Researcher: The target is the ferric uptake regulation protein from Alphaproteobacteria.
Target sequence: MARTIQTAGTGLPAGVETLLDQAAAVCLARAVRLTEIRRLVLGLVLAADRPLGAYDLLEQIRATRGRPVAPPTVYRALDFLMEQGLIHKIERLSAFAGCRHMLESGHACHGHVHAAQFLICGKCGRVTELDDPHILKALLEVTRARGFSVRQTTIEAEGLCAACA
Starting design, an antibody Fv with heavy chain HC and light chain LC, each numbered sequentially from 1: VH: EVQLQQSGAELVRPGASVKLSCTTSGFIFFYAFIHWVKQRPEQGLEWIGRLYLLLDDIKYDPKFQGKATITVDTSSNTAYLHLSSLTSEDTAVYYCDGFKQSKGMRYWGPGTSVTVSS VL: DIVMTQSPSSLTVTTGEKVTMTCKSSQSFTYDEDSANDLTWYQQKPGQSPKLLIYWASNRASGVPDRFTGSGSGTDFTLSISGVQAEDLAVYYCQNLYSLPHTFGAGTKLELK

Folding the sequences together gives this model.
């Protein structure tokens, strides 16, 4: 069964607009700009009930604005947003999810690594995001023992969800 | 790695119907675009349509409306191309290709030969 | 529907020569910002499936030799091969990914002397 993306082409939910204002403030504090296209891409990712691929974003932008942006424009916006820690890439899906924890906290945790943890059903495509501190702790213990300083991490597990098992 | 497997050659009579399959592995089926392409003997490529399963979104070239129908079986990661009311104009190799939504990540199946003979 | 017109229909060259072929769209690929256009080039060798060669008009796909160069925007797109090799014998197709339907050009056949 396929998931449905809400593509009404109208304004973003009020909660998402608040997160976008926070993202703009974070960018300003870092002397970078959350340009109109960067803001739009982030808003679409945050408003979605599932991770979005770059071509999902292209189609939603075309539907919303009536004129397309080129694929590289979306990929550059995604690269910027990842660099700022505002979104995470899920490599197995070639799709992106928002980092709501960072935005809701108002700032990245200095000296702390936040690891996105994703469970991906290979059959139905359902994605469950975890934030399990035991998983992060284990990773940091192993990497610190090897002298590796983790800057960013994403953990992806592919399997079957309860409904597809 | 990523693989698209297509069903075997078909020899059919005019007026009949045929169902071609494209089974994928090595990527998450729901997040890929699956396209169908027709190539008549010693001729160019024609885009038939595409499936995007995440949105239940199927698009066709208007030229193939009524001729081609794309369906899917999610339990087997298989897309199907149904061709109806076959004529000699339908004699072709039919390719599926998968787009993984990554830069330069487009993969083609080996094609299925369909021969419509009277 | 966007019509993609490829020229020439065929080329005959010797190894080592530079080859240029074109793909022209009936409608400009117009975007809000200047950027690479969503035009794709494929190589189809005899008896084989098409293979992705160039995406976004100018980006080489993984494993594609440096001798292949794509360029262009709007309505006019070019594929060049510097120093043609025997293994480049193929038909080359462009495809519109700007809008539906995703039409192909008729192809340019590359033949070697």
């Amino acid at each position: 069964m396929a998931r449905t993306i809400q593509t009404a082409g109208t304004g973003l939910p009020a909660g998402v607009e608040t997160l976008l204002d926070q993202a703009a403030a974070v960018c300003l504090a870092r002397a970078v700009r959350l340009t109109e296209i960067r803001r739009l891409v982030l808003g679409l990712v945050l408003a979605a009930d599932r991770p979005l691929g770059a071509y999902d974003l292209l189609e939603q932008i075309r539907a919303t604005r009536g004129r397309p942006v080129a694929p590289p424009t979306v990929y550059r916006a995604l690269d910027f947003l990842m660099e700022q820690g505002l979104i995470h890439k899920i490599e197995r899906l070639s799709a992106f999810a928002g980092c709501r924890h960072m935005l809701e906290s108002g700032h990245a945790c200095h000296g702390h690594v936040h690891a996105a943890q994703f469970l991906i059903c290979g059959k139905c495509g359902r994605v469950t995001e975890l934030d399990d501190p035991h998983i992060l702790k284990a990773l940091l213990e192993v990497t610190r023992a090897r002298g590796f300083s983790v800057r960013q991490t994403t953990i992806e597990a592919e399997g079957l969800c309860a409904a597809c098992a | 790695e990523v693989q698209l497997q297509q069903s075997g050659a078909e020899l059919v009579r005019p007026g009949a119907s045929v169902k071609l399959s494209c089974t994928t592995s090595g990527f998450i089926f729901f997040y890929a675009f699956i396209h169908w392409v027709k190539q008549r003997p010693e001729q160019g490529l024609e885009w038939i349509g595409r499936l995007y399963l995440l949105l239940d979104d199927i698009k066709y070239d208007p030229k193939f409306q009524g001729k081609a129908t794309i369906t899917v079986d999610t339990s087997s990661n298989t897309a199907y191309l149904h061709l109806s009311s076959l004529t000699s104009e339908d004699t072709a190799v039919y390719y599926c290709d998968g787009f993984k939504q990554s830069k330069g990540m487009r993969y083609w199946g080996p094609g299925t030969s369909v021969t419509v003979s009277s | 529907d966007i019509v993609m017109t490829q020229s020439p229909s065929s080329l005959t060259v010797t190894t080592g020569e530079k080859v240029t072929m074109t793909c022209k769209s009936s409608q400009s690929f117009t975007y809000d910002e200047d950027s690479a256009n969503d035009l794709t080039w494929y190589q189809q060798k005899p008896g084989q499936s098409p293979k992705l060669l160039i995406y976004w008009a100018s980006n080489r796909a993984s494993g594609v030799p440096d001798r292949f160069t794509g360029s262009g925007s709007g309505t006019d797109f070019t594929l060049s091969i510097s120093g043609v090799q025997a293994e480049d014998l193929a038909v080359y197709y462009c495809q519109n990914l700007y809008s539906l339907p995703h039409t192909f050009g008729a192809g340019t056949k590359l033949e070697l002397k």
Every structure and every effect discussed here is a model's prediction, and none has been checked by experiment. The first change is LC E33D, in CDR-L1. What does it do?

Modeller: It is a better predicted binder than the starting design, so it becomes the working design. LC Glu33 only grazes Ile37 and Thr73 of the target. LC Asp33 forms hydrogen bonds with Thr73 and with the backbone of the target's Ala70. Both residues are acidic, so the likely benefit is the shorter side chain, which seems to fit better here.

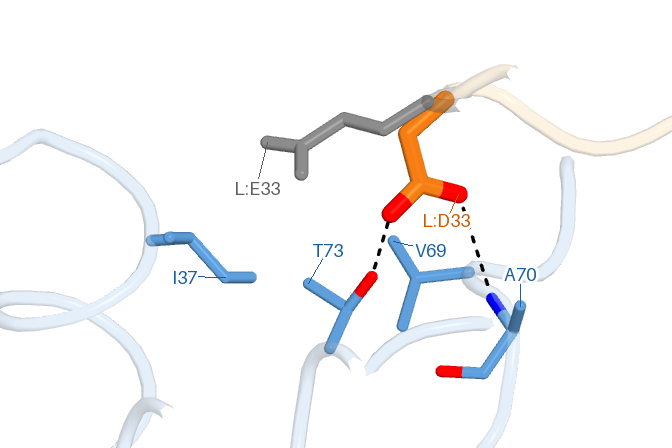
Close-up of LC E33D, with the old side chain gray, the new one orange, and target residues Ile37, Val69, Ala70 and Thr73 blue. Dashes in these pictures mark polar contacts in a single prediction; a bond that most other predictions lack is treated as absent in the text.

Researcher: Next is HC K100L, in CDR-H3. How does a greasy side chain compare with a charged one there?

Modeller: The two are predicted to bind about equally well, so the working design stays as it is. HC Lys100 makes only slight contact with the target's Leu93 and Ser94, and HC Leu100 only slight contact with Ser94. Elsewhere, HC Gln101 now packs against the target's Tyr55, and the backbone of HC Leu54 hydrogen-bonds to Arg50 of the target. The side chain at 100 probably matters little because it has so little contact either way.

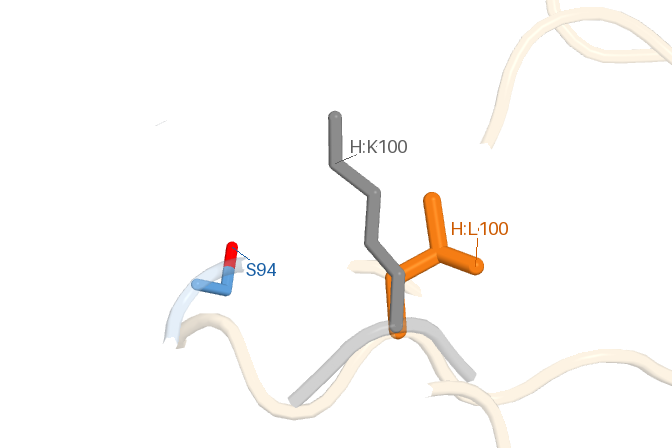
Close-up of HC K100L beside target residue Ser94.

Researcher: What about LC S35T, also in CDR-L1?

Modeller: No real difference is expected, and the change is not kept. LC Ser35 lies at the edge of the target's Ala70, Pro72, Thr73 and Arg76, and LC Thr35 touches the same four just as lightly. Three contacts appear elsewhere: HC Tyr31 hydrogen-bonds to the backbone of the target's Pro51, HC Gln101 packs on Tyr55, and the backbone of HC Leu54 reaches Arg50. They bring no predicted gain. The extra methyl group is probably too small an addition to matter.

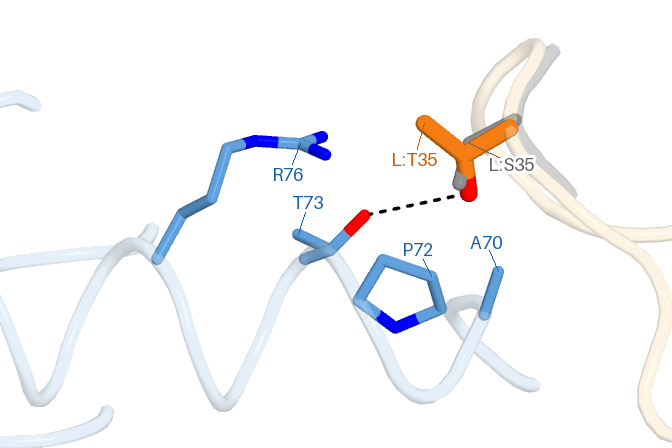
Close-up of LC S35T near target residues Ala70, Pro72, Thr73 and Arg76.

Researcher: HC F30G removes a whole side chain from CDR-H1. What follows?

Modeller: The modelled interaction gets weaker, and the working design keeps HC Phe30. That ring packs against the target's Lys123, Cys124 and Gly125, whereas HC Gly30 has no lasting contact with the target. A new hydrogen bond from HC Tyr31 to the backbone of Pro51 does not make up for it. The likely reason is the loss of the packing surface, since glycine has no side chain to replace it.

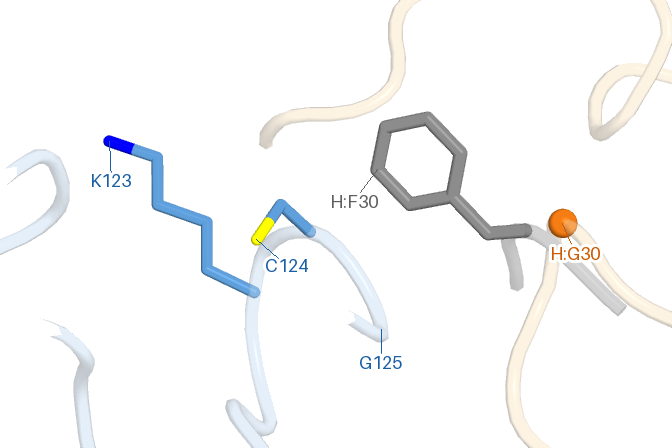
Close-up of HC F30G at target residues Lys123, Cys124 and Gly125.

Researcher: LC W56F, in CDR-L2, swaps one aromatic residue for another. Is that enough to preserve the site?

Modeller: It is not: the change is expected to hurt, so LC Trp56 stays. Phenylalanine still packs on the target's Pro71, Pro72 and Tyr75, as tryptophan does. What disappears is the hydrogen bond between LC Trp56 and the target's Tyr55. Phenylalanine has no polar group to form it, which probably accounts for at least part of the loss.

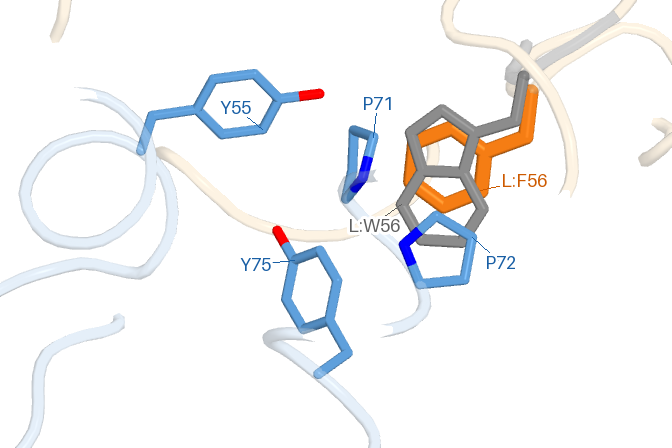
Close-up of LC W56F with target residues Tyr55, Pro71, Pro72 and Tyr75.

Researcher: Now LC N37S, in CDR-L1. What does the smaller polar residue do?

Modeller: This design is predicted to bind more tightly, and it becomes the working design, now carrying LC E33D/N37S. The contacts do not explain why. Neither LC Asn37 nor LC Ser37 has a lasting contact with the target. HC Tyr31 gains a hydrogen bond to the backbone of Pro51, and HC Gln101 gains packing on Tyr55, but both also appeared with LC S35T, which brought no improvement.

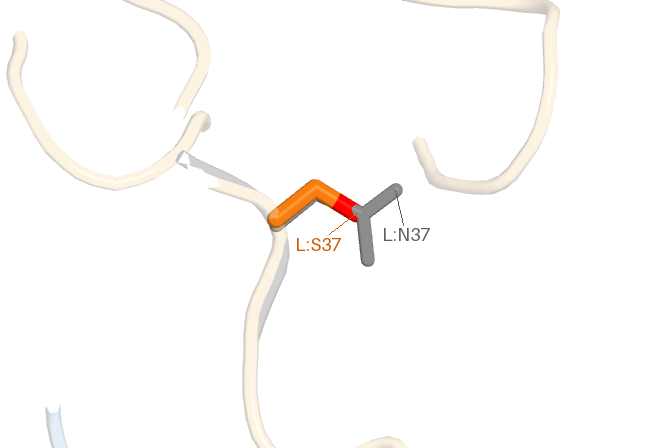
Close-up of LC N37S, where no target residue is close enough to be drawn.

Researcher: HC F99I puts a branched aliphatic residue in CDR-H3. How does it fare?

Modeller: It is a poorer predicted binder than the working design, which is left unchanged. HC Phe99 packs on the target's Tyr55, and HC Ile99 loses that contact. The neighbourhood shifts too: HC Gln101 no longer packs on Tyr55 or hydrogen-bonds to the backbone of Ala54, and HC Tyr31 loses its packing on Ala95. Two gains, a backbone hydrogen bond from HC Lys103 to Tyr75 and a salt bridge from LC Asp33 to Arg76, do not rescue it. A flat aromatic ring probably suits the face of Tyr55 better.

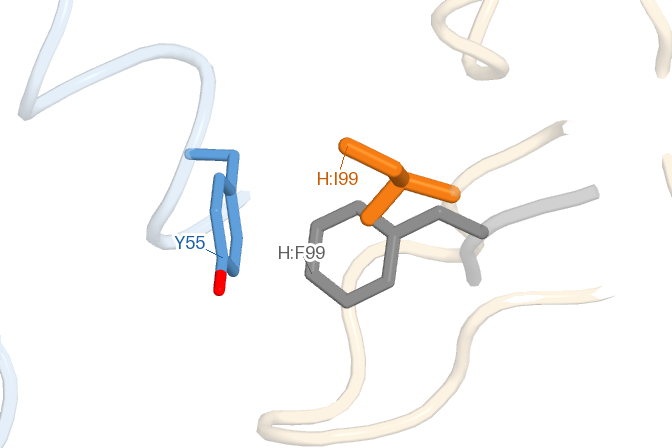
Close-up of HC F99I at target residue Tyr55.

Researcher: LC D33N returns to the first position and removes its charge. Does that matter?

Modeller: Hardly at all; predicted binding is about the same, and LC Asp33 remains in the working design. LC Asp33 packs on Thr73 and hydrogen-bonds to it and to the backbone of Ala70. LC Asn33 keeps only a light touch on Thr73. Asparagine is about the same size as aspartate, so the result fits the idea that the shorter side chain, rather than the charge or those hydrogen bonds, is what helps here.

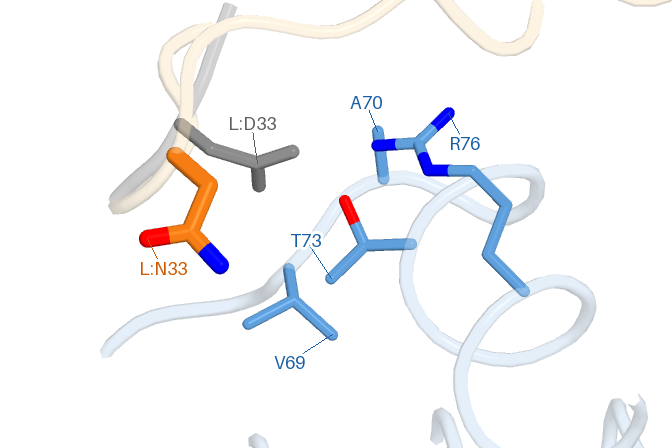
Close-up of LC D33N near target residues Val69, Ala70, Thr73 and Arg76.

Researcher: Back to CDR-H3 with HC F99M. Can a long, flexible side chain stand in for the ring?

Modeller: The change is expected to hurt, and HC Phe99 is retained. HC Met99 does still pack on the target's Tyr55, but HC Gln101 and LC Asp38 both lose their packing on that same tyrosine. HC Lys103 gains a backbone hydrogen bond to Tyr75. Touching Tyr55 is therefore not sufficient; methionine lacks the aromatic ring, and that is the likely shortfall.

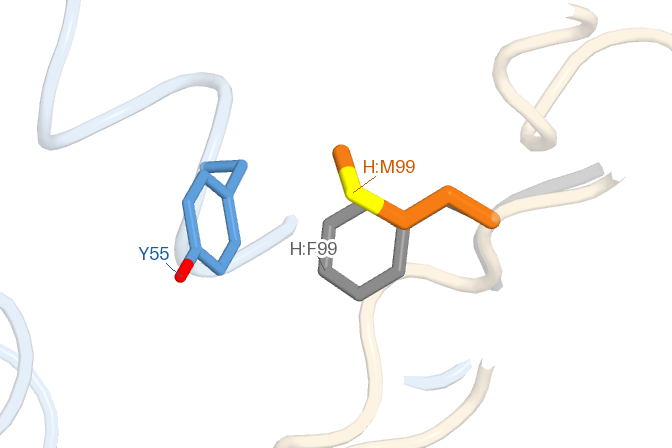
Close-up of HC F99M at target residue Tyr55.

Researcher: And HC F99V, at the same position?

Modeller: Weaker predicted binding again, so the working design does not change. HC Val99 has no lasting contact with the target. HC Gln101 stops packing on Tyr55, LC Asp38 loses its hydrogen bond to Tyr55, and HC Ser102 loses its hydrogen bond to Ser94. The backbone hydrogen bond from HC Lys103 to Tyr75 appears once more without compensating. Valine is both small and non-aromatic, so it probably cannot cover Tyr55 as phenylalanine does.

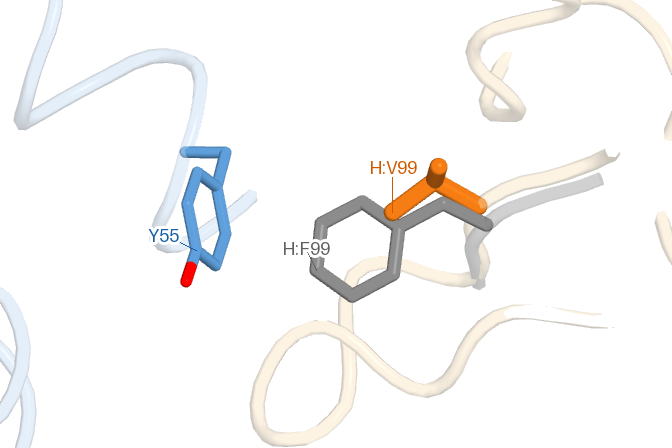
Close-up of HC F99V at target residue Tyr55.

Researcher: LC S35L places a larger, greasy residue in CDR-L1. What is the effect?

Modeller: Predicted binding is essentially level with the working design, and LC Ser35 stays. In the working design, LC Ser35 hydrogen-bonds to the target's Thr73. LC Leu35 gives that up and packs on Thr73 instead. The polar contact and the greasy one seem to be worth about the same here.

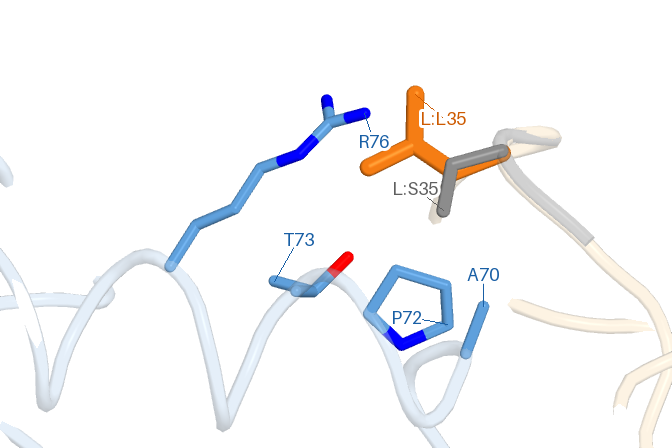
Close-up of LC S35L near target residues Ala70, Pro72, Thr73 and Arg76.

Researcher: HC L55R brings a positive charge into CDR-H2. What happens?

Modeller: The modelled interaction gets stronger, and HC Arg55 joins the working design. HC Leu55 only brushes the target's Asp56. HC Arg55 forms a salt bridge with Asp56 and packs on both Asp56 and Gln60. The backbone of HC Lys100 also gains a hydrogen bond to Ser94. The opposite charges at HC 55 and Asp56 are the likeliest reason for the gain.

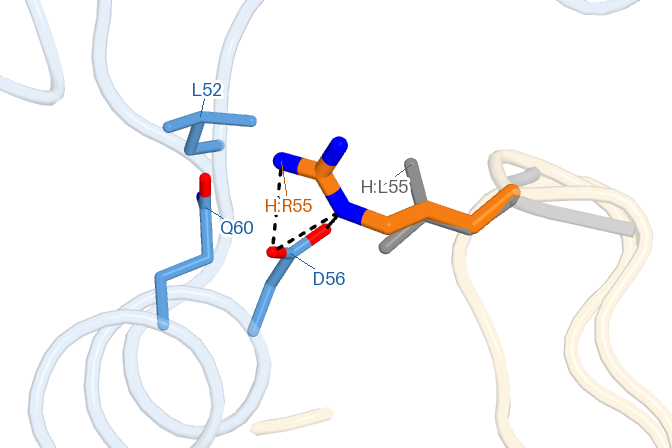
Close-up of HC L55R with target residues Leu52, Asp56 and Gln60.

Researcher: Would lysine serve as well there, as in HC R55K?

Modeller: Much the same binding is predicted, so HC Arg55 is simply kept. HC Lys55 holds the salt bridge with Asp56 but loses the packing on Asp56 and Gln60. HC Gln101 also loses its hydrogen bond to the backbone of Ala54. Since lysine keeps the positive charge, charge probably counts for more than the additional packing.

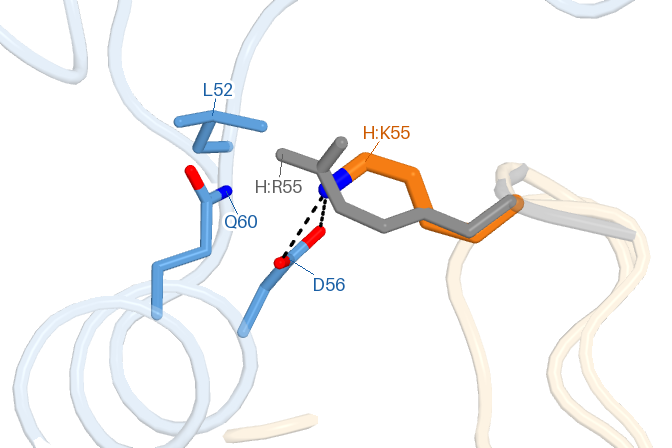
Close-up of HC R55K with target residues Leu52, Asp56 and Gln60.

Researcher: HC S102G strips a hydroxyl from CDR-H3. Is it missed?

Modeller: Apparently not, as the design is predicted to bind about as tightly as before; the change is not carried forward. HC Ser102 hydrogen-bonds to the target's Ser94, while HC Gly102 merely skims Tyr75. That single hydrogen bond probably adds little.

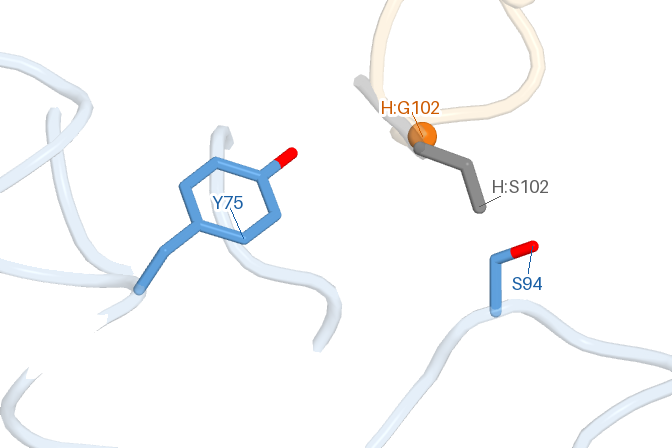
Close-up of HC S102G near target residues Tyr75 and Ser94.

Researcher: HC Y31F takes a hydroxyl from CDR-H1. What does that do?

Modeller: Next to nothing is expected to change, and HC Tyr31 stays. Its ring packs on the target's Pro51, Leu93, Ala95 and Gly125, and HC Phe31 packs on all four as well. The hydrogen bond from HC Tyr31 to the backbone of Gly125 is lost, as is the one from the backbone of HC Lys100 to Ser94. The shared aromatic ring probably does most of the work.

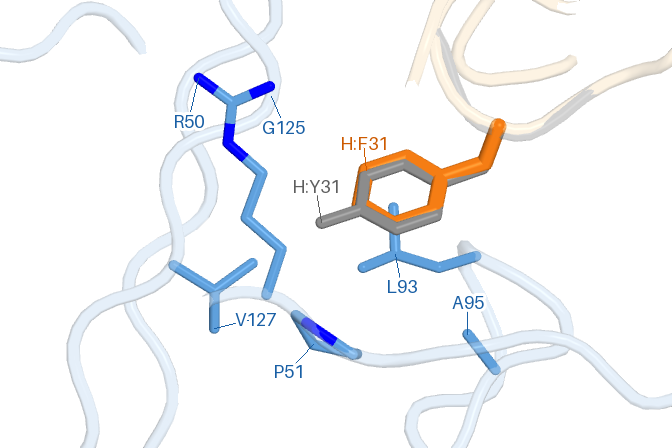
Close-up of HC Y31F with target residues Arg50, Pro51, Leu93, Ala95, Gly125 and Val127.

Researcher: Which design is the best overall?

Modeller: The one carrying LC E33D/N37S and HC L55R, which is predicted to bind far more tightly than the starting design.
Best design, HC and LC: VH: EVQLQQSGAELVRPGASVKLSCTTSGFIFFYAFIHWVKQRPEQGLEWIGRLYLLRDDIKYDPKFQGKATITVDTSSNTAYLHLSSLTSEDTAVYYCDGFKQSKGMRYWGPGTSVTVSS VL: DIVMTQSPSSLTVTTGEKVTMTCKSSQSFTYDDDSASDLTWYQQKPGQSPKLLIYWASNRASGVPDRFTGSGSGTDFTLSISGVQAEDLAVYYCQNLYSLPHTFGAGTKLELK

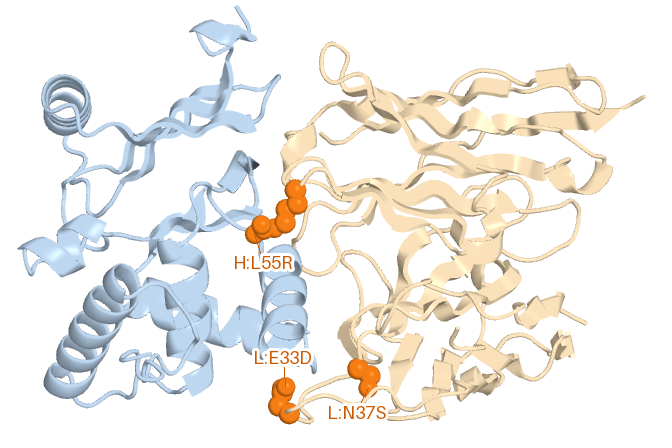
The whole final complex, with the target pale blue, the binder pale orange, and the side chains that differ from the start shown as orange spheres.

Researcher: So what does this target want from a binder?

Modeller: The predictions favor aromatic side chains at three tested positions. HC 99 should be phenylalanine, facing Tyr55, because isoleucine, valine and methionine all look poorer. HC 30 needs a side chain that covers Lys123 to Gly125; phenylalanine does so, and glycine should be avoided. LC 56 favors tryptophan, which packs on the two prolines and also hydrogen-bonds to Tyr55. At HC 31, tyrosine and phenylalanine look equally good.

Charge should complement the target. A positive residue at HC 55, arginine or lysine, suits Asp56. Existing salt bridges, HC Arg50 with Glu59 and LC Asp32 with Arg65 and Arg67, follow the same logic, though neither was varied. HC Asp57 sits near Glu59 with the same charge, which makes it a reasonable position to test.

At LC 33, a short side chain, aspartate or asparagine, is favored over glutamate. Serine at LC 37 is favored over asparagine, for reasons the contacts leave open. HC 100, HC 102 and LC 35 tolerate the changes tried, so they offer freedom rather than obvious gains. Finally, a new hydrogen bond is not a reliable sign of tighter predicted binding: several appeared in designs that were no better, or were worse.